# Shaping a nanobody to fit a RimI-like acetylase

An exposed strand offers a binder backbone hydrogen bonds, but water competes for the same groups, and the neighboring loops mix polar and nonpolar surface. A binder must match both the geometry of the strand and the chemistry around it. That is the problem at this site on the ribosomal protein S18 acetylase RimI-like enzyme from an unclassified Paraburkholderia. All structures and binding outcomes here are predicted, not measured.

Target sequence: MTASSPTFQLLPFESGSARWSRDGFEVDTDRQRIDVPATQRLLIEESYWAQESTADALRRAIAGSVAFGLYDGLRQIGFARVVTDGVAFAYVRDVIVASAYRGQGLGLWLMQTIGEHPDLIPVRRWMLSTRDAHTLYEKVGFKRVGYTDLLMTKAAE

Starting nanobody: DVQLVESGGGLVQPGGSLRLSCAASGFTFSDYGMGWFRQAPGKEREFIGAINHNGSLIFYAVSEKGRFTISRDNSKNTLYLQMNSLRPEDTAVYYCAATSTRSWSPEYYDYWGQGTLVTVSS

A model of the two together, with the target as the first chain:
């Protein structure tokens, strides 16, 4: 709630921090809690898309995102990040759960926490790309994009 | 009658800590989400953070920068705010508030306390 706005400033989007708990697991958006080397190893070893990730690139990506760490106690066991302006558009990236922890609904829970984050609820359009996890994302309301002229892509040369 | 009563405010030196309590009565505390707000003299009310009915989700506004911790004890009908590393700009009247909605937006808070003054100065 805002009664008045004394000064308008053009600032980068920043989100508040949120923490979820369930059955001894936590999801937490505190960037300082993210173990960047562990996240990098998880992405390199357990994803099809991040084989050439560097720690410096990941740090920059986290700084430009709302980053979600998934934890078993003090151990980081998963990650996701949301690239957004907090208003019109959000792109979900780098969703991963360590293989030893899969099959327990933690990937679904991670996606549910993303949809519950108070500063992300207002965002109007959500997108992601996936090779083989469509069923997971459909459970949280993503739909496959059929044939359309509305979406265009460009690969870097 | 619904009542929210804050306590634990007072004078503290910069760098110090305080723990605020909010005692709730007159409603089913465990059905409500709870929030903390503050208002410095001559300033608009500022949201600090919120906690859902069972504590499984806690959210902090950007401005607190990790110095504050929100918790609740539903068996005692009490909400808490632990404030650490206090600074002079934290001087304000602190209010707790309750909402029956799932919205975290400040305008959806139905019940408000009378506030407790926190003064941070040498």
């Amino acid at each position: 709630m805002t009664a008045s706005s004394p000064t308008f400033q053009l600032l980068p989007f920043e989100s508040g921090s949120a923490r979820w708990s369930r059955d001894g697991f936590e999801v937490d958006t505190d960037r300082q809690r993210i173990d960047v080397p562990a996240t990098q190893r998880l992405l390199i070893e357990e994803s099809y898309w991040a084989q050439e990730s560097t720690a410096d690139a990941l740090r920059r990506a986290i700084a430009g995102s709302v980053a979600f760490g998934l934890y078993d106690g003090l151990r980081q066991i998963g990650f996701a990040r949301v690239v957004t302006d907090g208003v019109a558009f959000a792109y979900v990236r780098d969703v991963i759960v360590a293989s030893a922890y899969r099959g327990q609904g933690l990937g679904l829970w991670l996606m549910q926490t993303i949809g519950e984050h108070p500063d992300l609820i207002p965002v109007r359009r959500w997108m992601l790309s996936t090779r083989d996890a469509h069923t997971l994302y459909e459970k949280v309301g993503f739909k496959r994009v059929g044939y359309t002229d509305l979406l265009m892509t460009k690969a870097a040369e | 009658d619904v009542q929210l009563v804050e306590s634990g405010g007072g004078l503290v030196q910069p760098g110090g800590s305080l723990r605020l309590s909010c005692a709730a009565s007159g409603f089913t505390f465990s059905d409500y989400g709870m929030g903390w707000f503050r208002q410095a003299p001559g300033k608009e009310r500022e949201f600090i953070g919120a906690i859902n009915h069972n504590g499984s989700l806690i959210f902090y506004a950007v401005s607190e920068k990790g110095r504050f911790t929100i918790s609740r004890d539903n068996s005692k009908n009490t909400l808490y705010l632990q404030m650490n590393s206090l600074r002079p700009e934290d001087t304000a009247v602190y209010y707790c508030a309750a909402t029956s909605t799932r919205s975290w937006s400040p305008e959806y808070y139905d019940y408000w306390g009378q506030g407790t003054l926190v003064t941070v100065s040498s």

Numbering is sequential along each chain, not by an antibody scheme. The starting design, our first lead, lays CDR2 and the adjoining framework along target strand residues 17 to 21, while CDR3 reaches target P118.

## Round 1

The binder changes from I to W at position 58 in CDR2, whose backbone hydrogen-bonds to that of target R19. With this substitution, the predicted association deteriorates sharply. No reliable binding pose emerges. The bulky indole may not fit beside the paired strands.

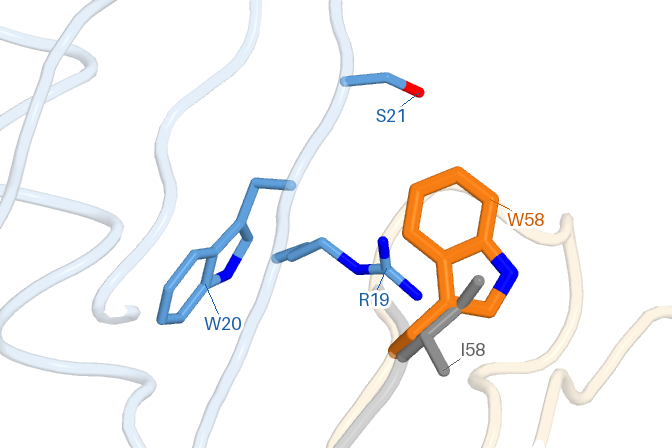
I to W at position 58 near target R19, W20 and S21, with the old side chain gray, the new one orange and target residues blue. Each close-up shows one of several predicted models, with close polar atoms joined by dashes; the text goes by what most predictions agree on, which may be fewer bonds.

## Round 2

This round combines G to M at position 33, S to D at 56 and L to T at 57. In the lead, G33 of CDR1 has no stable contact, S56 pairs with the backbone of target S21, and L57 rests against target W20. The variant is predicted to bind worse. Its placement is uncertain. A poorer nonpolar partner for target W20 may contribute, but the effects cannot be separated.

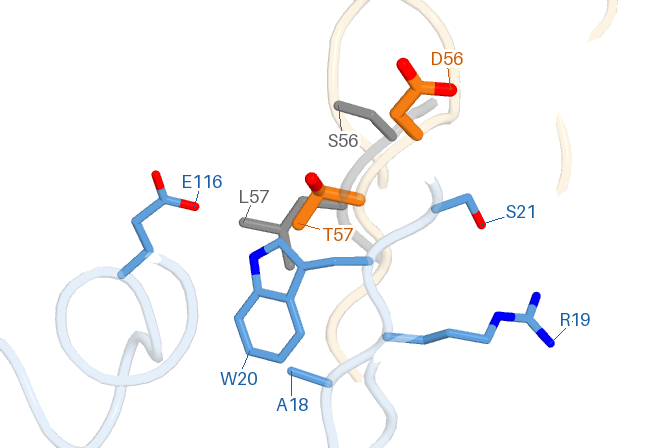
S to D at position 56 and L to T at 57, near target W20 and S21.

## Round 3

S to D at position 56 and L to T at 57, facing target S21 and W20, now accompany S to P at 105, a CDR3 position without steady contact. The prediction is a severe impairment. No dependable complex forms, and proline may add loop strain to any cost in CDR2.

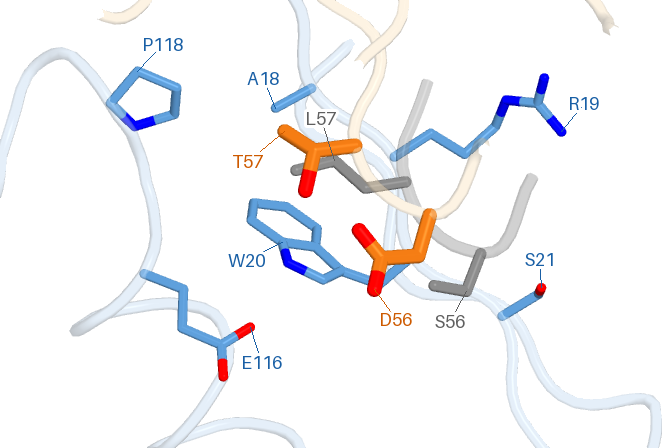
L to T at position 57 and S to D at 56, near target W20, S21 and P118.

## Round 4

The same partners of target S21 and W20 change from S to K at position 56 and L to Y at 57, along with P to L at noncontacting 106. These substitutions are expected to lower affinity greatly. The pose is unresolved, so crowding by the larger CDR2 side chains is only a possibility.

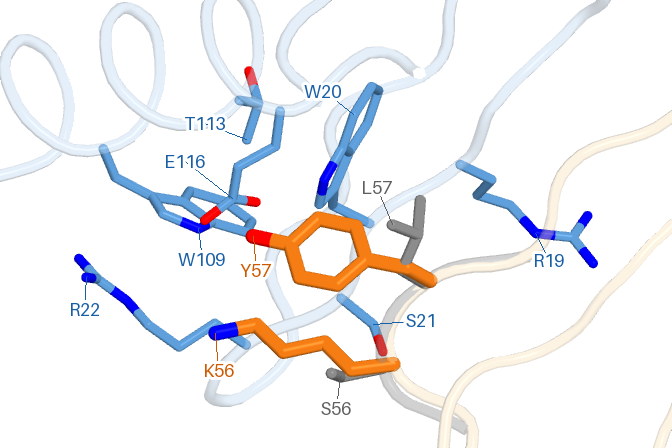
L to Y at position 57 and S to K at 56, laid onto the lead's pose near target W20, S21 and E116.

## Round 5

The substitution is F to P at position 59 in CDR2. The phenyl ring lies between target G16, S17 and A18 and the target loop of H117, P118 and D119. With proline, the modelled association deteriorates sharply. No convincing pose remains, plausibly because the aromatic bridge between these segments is gone. Proline may also distort the binder's strand.

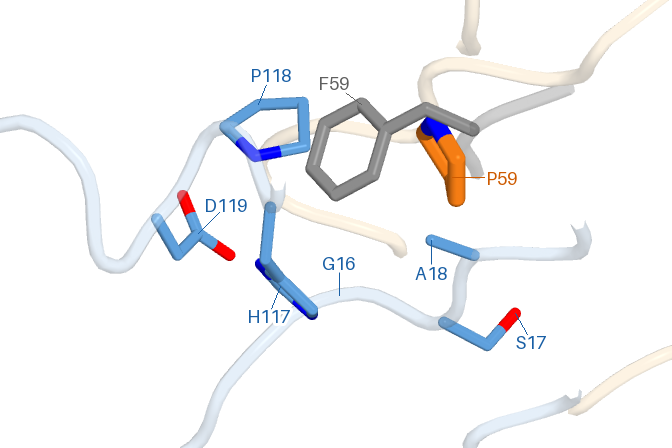
F to P at position 59, laid onto the lead's pose near target S17, A18 and P118.

## Round 6

Next comes S to N at position 56, the backbone partner of target S21. The variant is predicted to bind about equally well, and the lead stays unchanged. N56 keeps the same hydrogen bond, which evidently does not require a serine side chain.

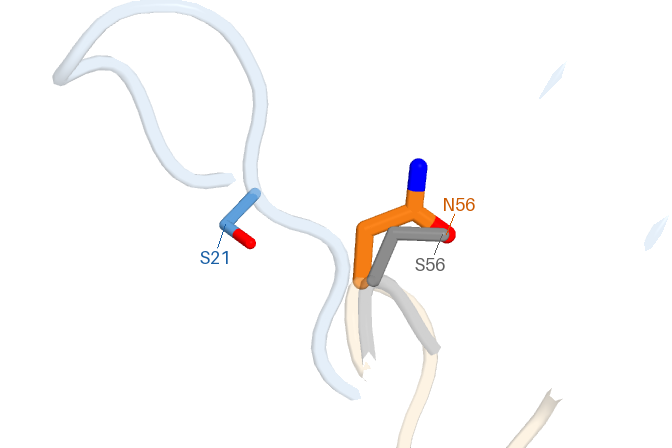
S to N at position 56, beside target S21.

## Round 7

F to M at position 59 replaces the ring between the target strand and the loop around target P118. The computed result is a large impairment. The binder cannot be placed reliably. Methionine is also hydrophobic, so the flat, rigid shape of phenylalanine probably matters.

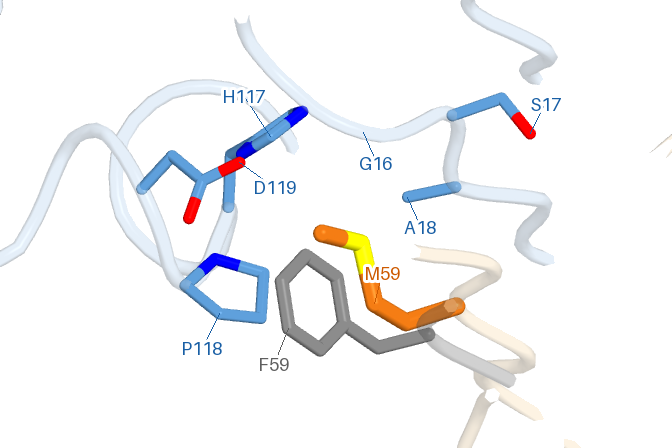
F to M at position 59, near target A18, H117 and P118.

## Round 8

S to Q at position 56 and F to Q at 59 alter the partner of target S21 and the bridging ring, while P to Y at 106 alters a noncontacting residue. Together they are expected to lower affinity greatly. No clear pose results. Given rounds 5 and 7, losing F59 could be explanation enough.

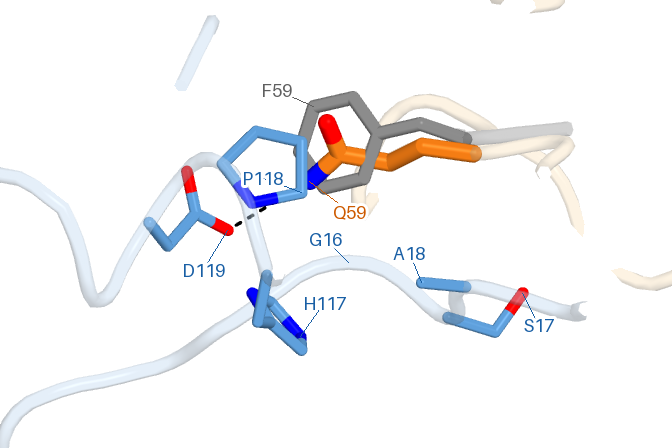
F to Q at position 59, near target S17, P118 and D119.

## Round 9

This round makes G to S at position 33, N to D at 54 and W to F at 104. Of the old residues, only W104 in CDR3 steadily touches the target, at P118. With these substitutions, the predicted association improves, and the variant becomes the current lead. F104 still meets target P118, while S33 and D54 gain no stable contacts. The smaller ring may suit the proline better, but no substitution can be credited individually.

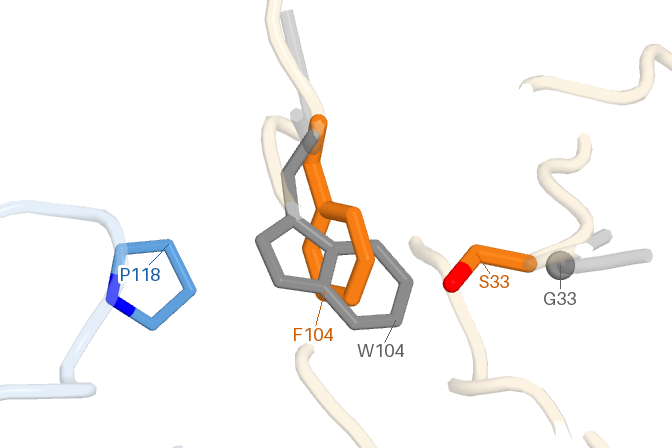
W to F at position 104 and G to S at 33, with target P118.

## Round 10

S to D at position 56, L to I at 57 and I to L at 58 change the partners of target S21, W20 and R19, respectively. The variant is predicted to bind far worse than the current lead. Yet the backbone bonds and the packing against target W20 persist, so the contacts do not explain the loss.

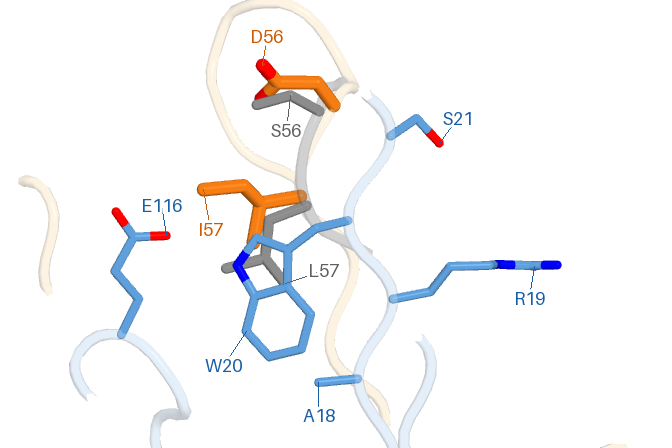
S to D at position 56 and L to I at 57, near target R19, W20 and S21.

## Round 11

The substitutions are L to V at position 57, I to L at 58 and F to V at 59, a stretch touching target residues 16 to 20, P118 and D119. The prediction is a severe impairment. No trustworthy pose appears, and the short valines probably cannot fill the vacated space.

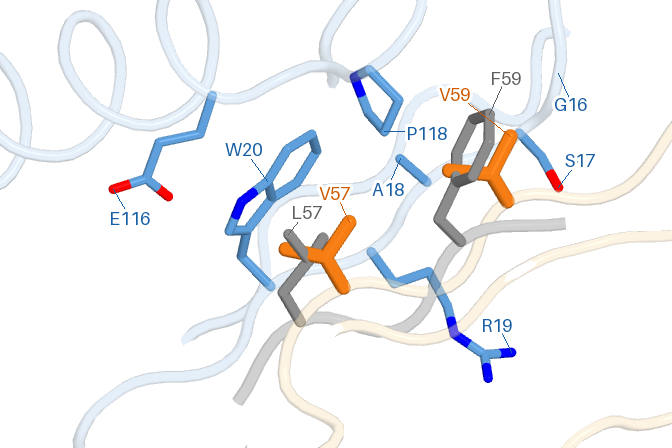
F to V at position 59 and L to V at 57, near target A18, W20 and P118.

## Round 12

S to R at position 105 changes a CDR3 residue with no lasting target contact. The substitution is expected to leave affinity essentially intact and is not adopted. The arginine likewise finds no steady partner.

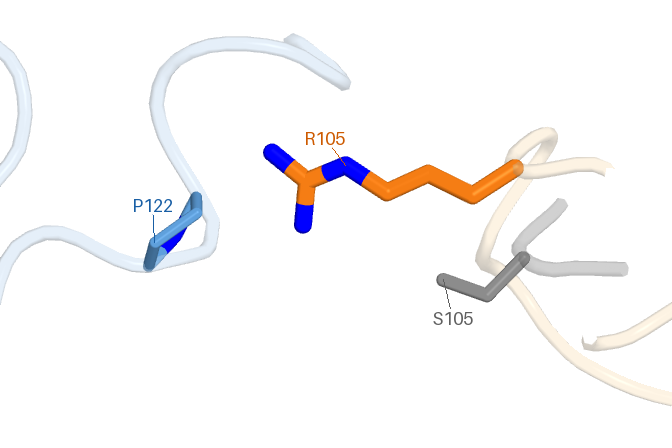
S to R at position 105, near target P122.

## Round 13

S to D at position 56 and L to T at 57, opposite target S21 and W20, return with P to A at noncontacting 106. With this set, the modelled association deteriorates greatly. The pose is again uncertain. The pair shared with rounds 2 and 3 is the likely cause, although it is never tested alone.

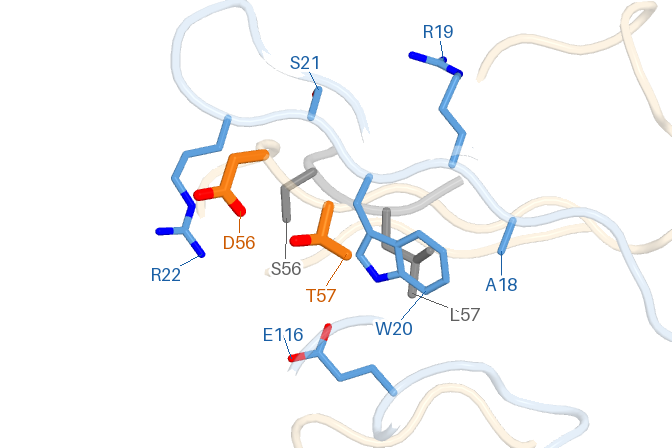
S to D at position 56 and L to T at 57, near target W20, S21 and R22.

## Round 14

S to K at position 56, I to P at 58 and F to P at 104 replace the partners of target S21, R19 and P118. The variant is predicted to bind far worse. It has no well-defined placement. Proline lacks the amide hydrogen used in strand pairing, which may matter at 58, and losing the aromatic ring at 104 may add to the cost.

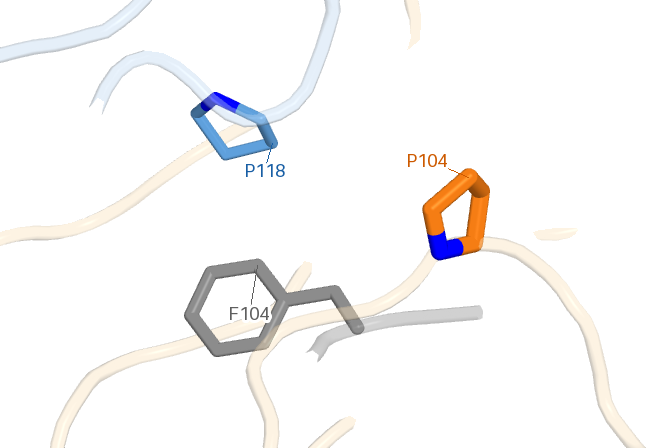
F to P at position 104, laid onto the lead's pose beside target P118.

## Round 15

CDR3 receives T to S at position 101, S to L at 103 and S to R at 105, where none of the old residues steadily touches the target. The computed result is an improvement, and all three enter the current lead. L103 now lies against target I121 and P122, and the binder's unchanged R102 also reaches target I121. Covering this nonpolar patch is a plausible reason, although the leucine is not tested separately.

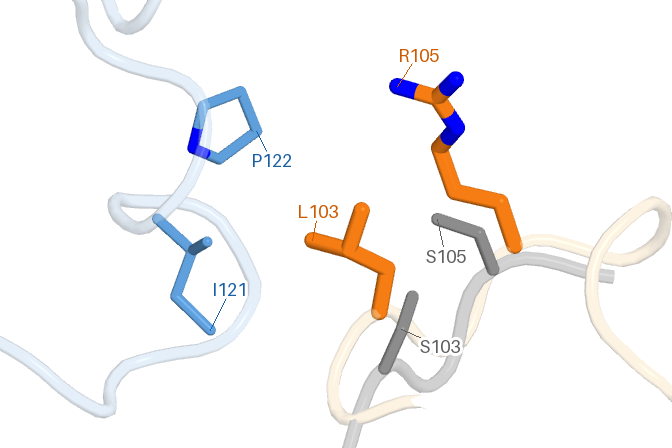
S to L at position 103 and S to R at 105, near target I121 and P122.

## Round 16

L to M at position 57 changes the side chain against target W20. The substitution is expected to leave affinity about the same and is not kept. M57 touches target P118 as well as W20, suggesting that another long nonpolar chain can serve here.

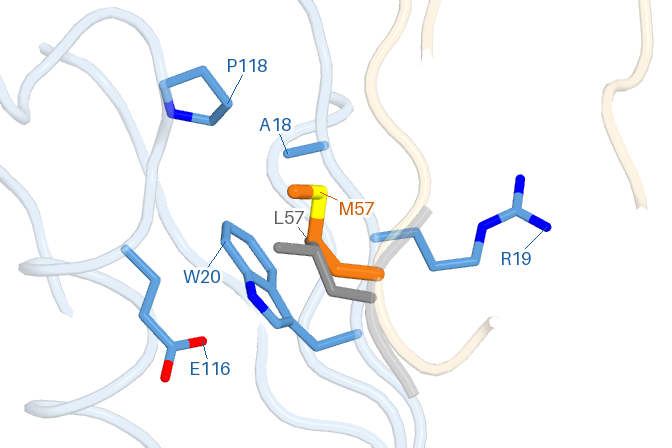
L to M at position 57, near target W20 and P118.

## Round 17

S to T at position 100 adds a methyl group to a CDR3 residue without stable target contact. With threonine, the predicted association holds, and the current lead stands. T100 also stays clear of the target.

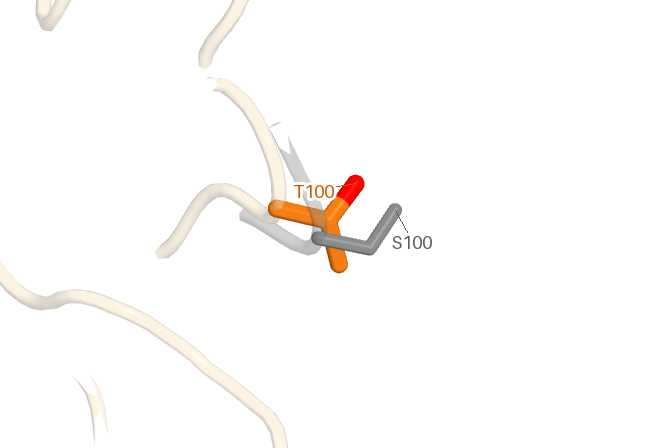
S to T at position 100, with no target residue close enough to draw.

## Round 18

Y to F at position 109 removes a hydroxyl from another noncontacting CDR3 residue. The variant is predicted to bind better and becomes the current lead. F109 gains no steady partner, so direct contacts leave the improvement unexplained.

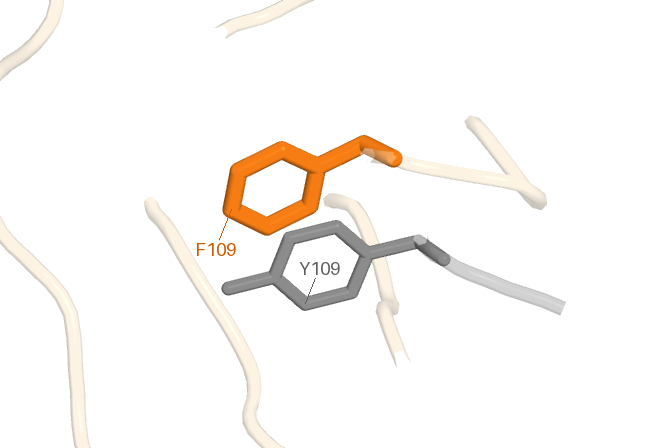
Y to F at position 109, with no target residue near enough to show.

## What the predictions favor

The round 18 variant is the best overall, with a confidently modelled interface and far better predicted binding than the start. Its new residues are S33, D54, S101, L103, F104, R105 and F109.

Final nanobody: DVQLVESGGGLVQPGGSLRLSCAASGFTFSDYSMGWFRQAPGKEREFIGAINHDGSLIFYAVSEKGRFTISRDNSKNTLYLQMNSLRPEDTAVYYCAATSSRLFRPEYFDYWGQGTLVTVSS

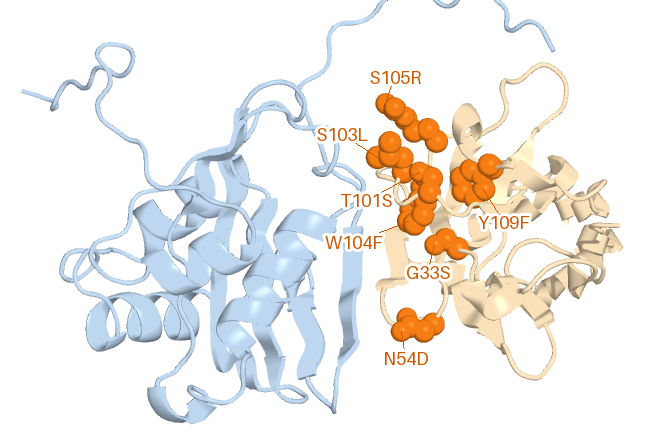
The final complex, with the target pale blue, the binder pale orange and side chains that differ from the start as orange spheres.

The predictions favor a binder strand whose positions 56, 58 and 60 pair with the backbones of target S21, R19 and S17, followed by V62 against target E14 and S15. They prefer a small, neutral polar residue at 56 (S or N), a long nonpolar one at 57 (L or M), isoleucine at 58 and phenylalanine at 59. In CDR3, the favored design sets an aromatic F104 on target P118, a nonpolar L103 on target I121 and P122, and R102 beside target I121. Away from the interface, F is preferred to Y at 109.

The predictions argue against removing the ring at 59, putting tryptophan at 58, introducing proline into the paired strand, or combining aspartate at 56 with a β-branched residue at 57. They favor preserving that strand and refining CDR3 around the neighboring target loop.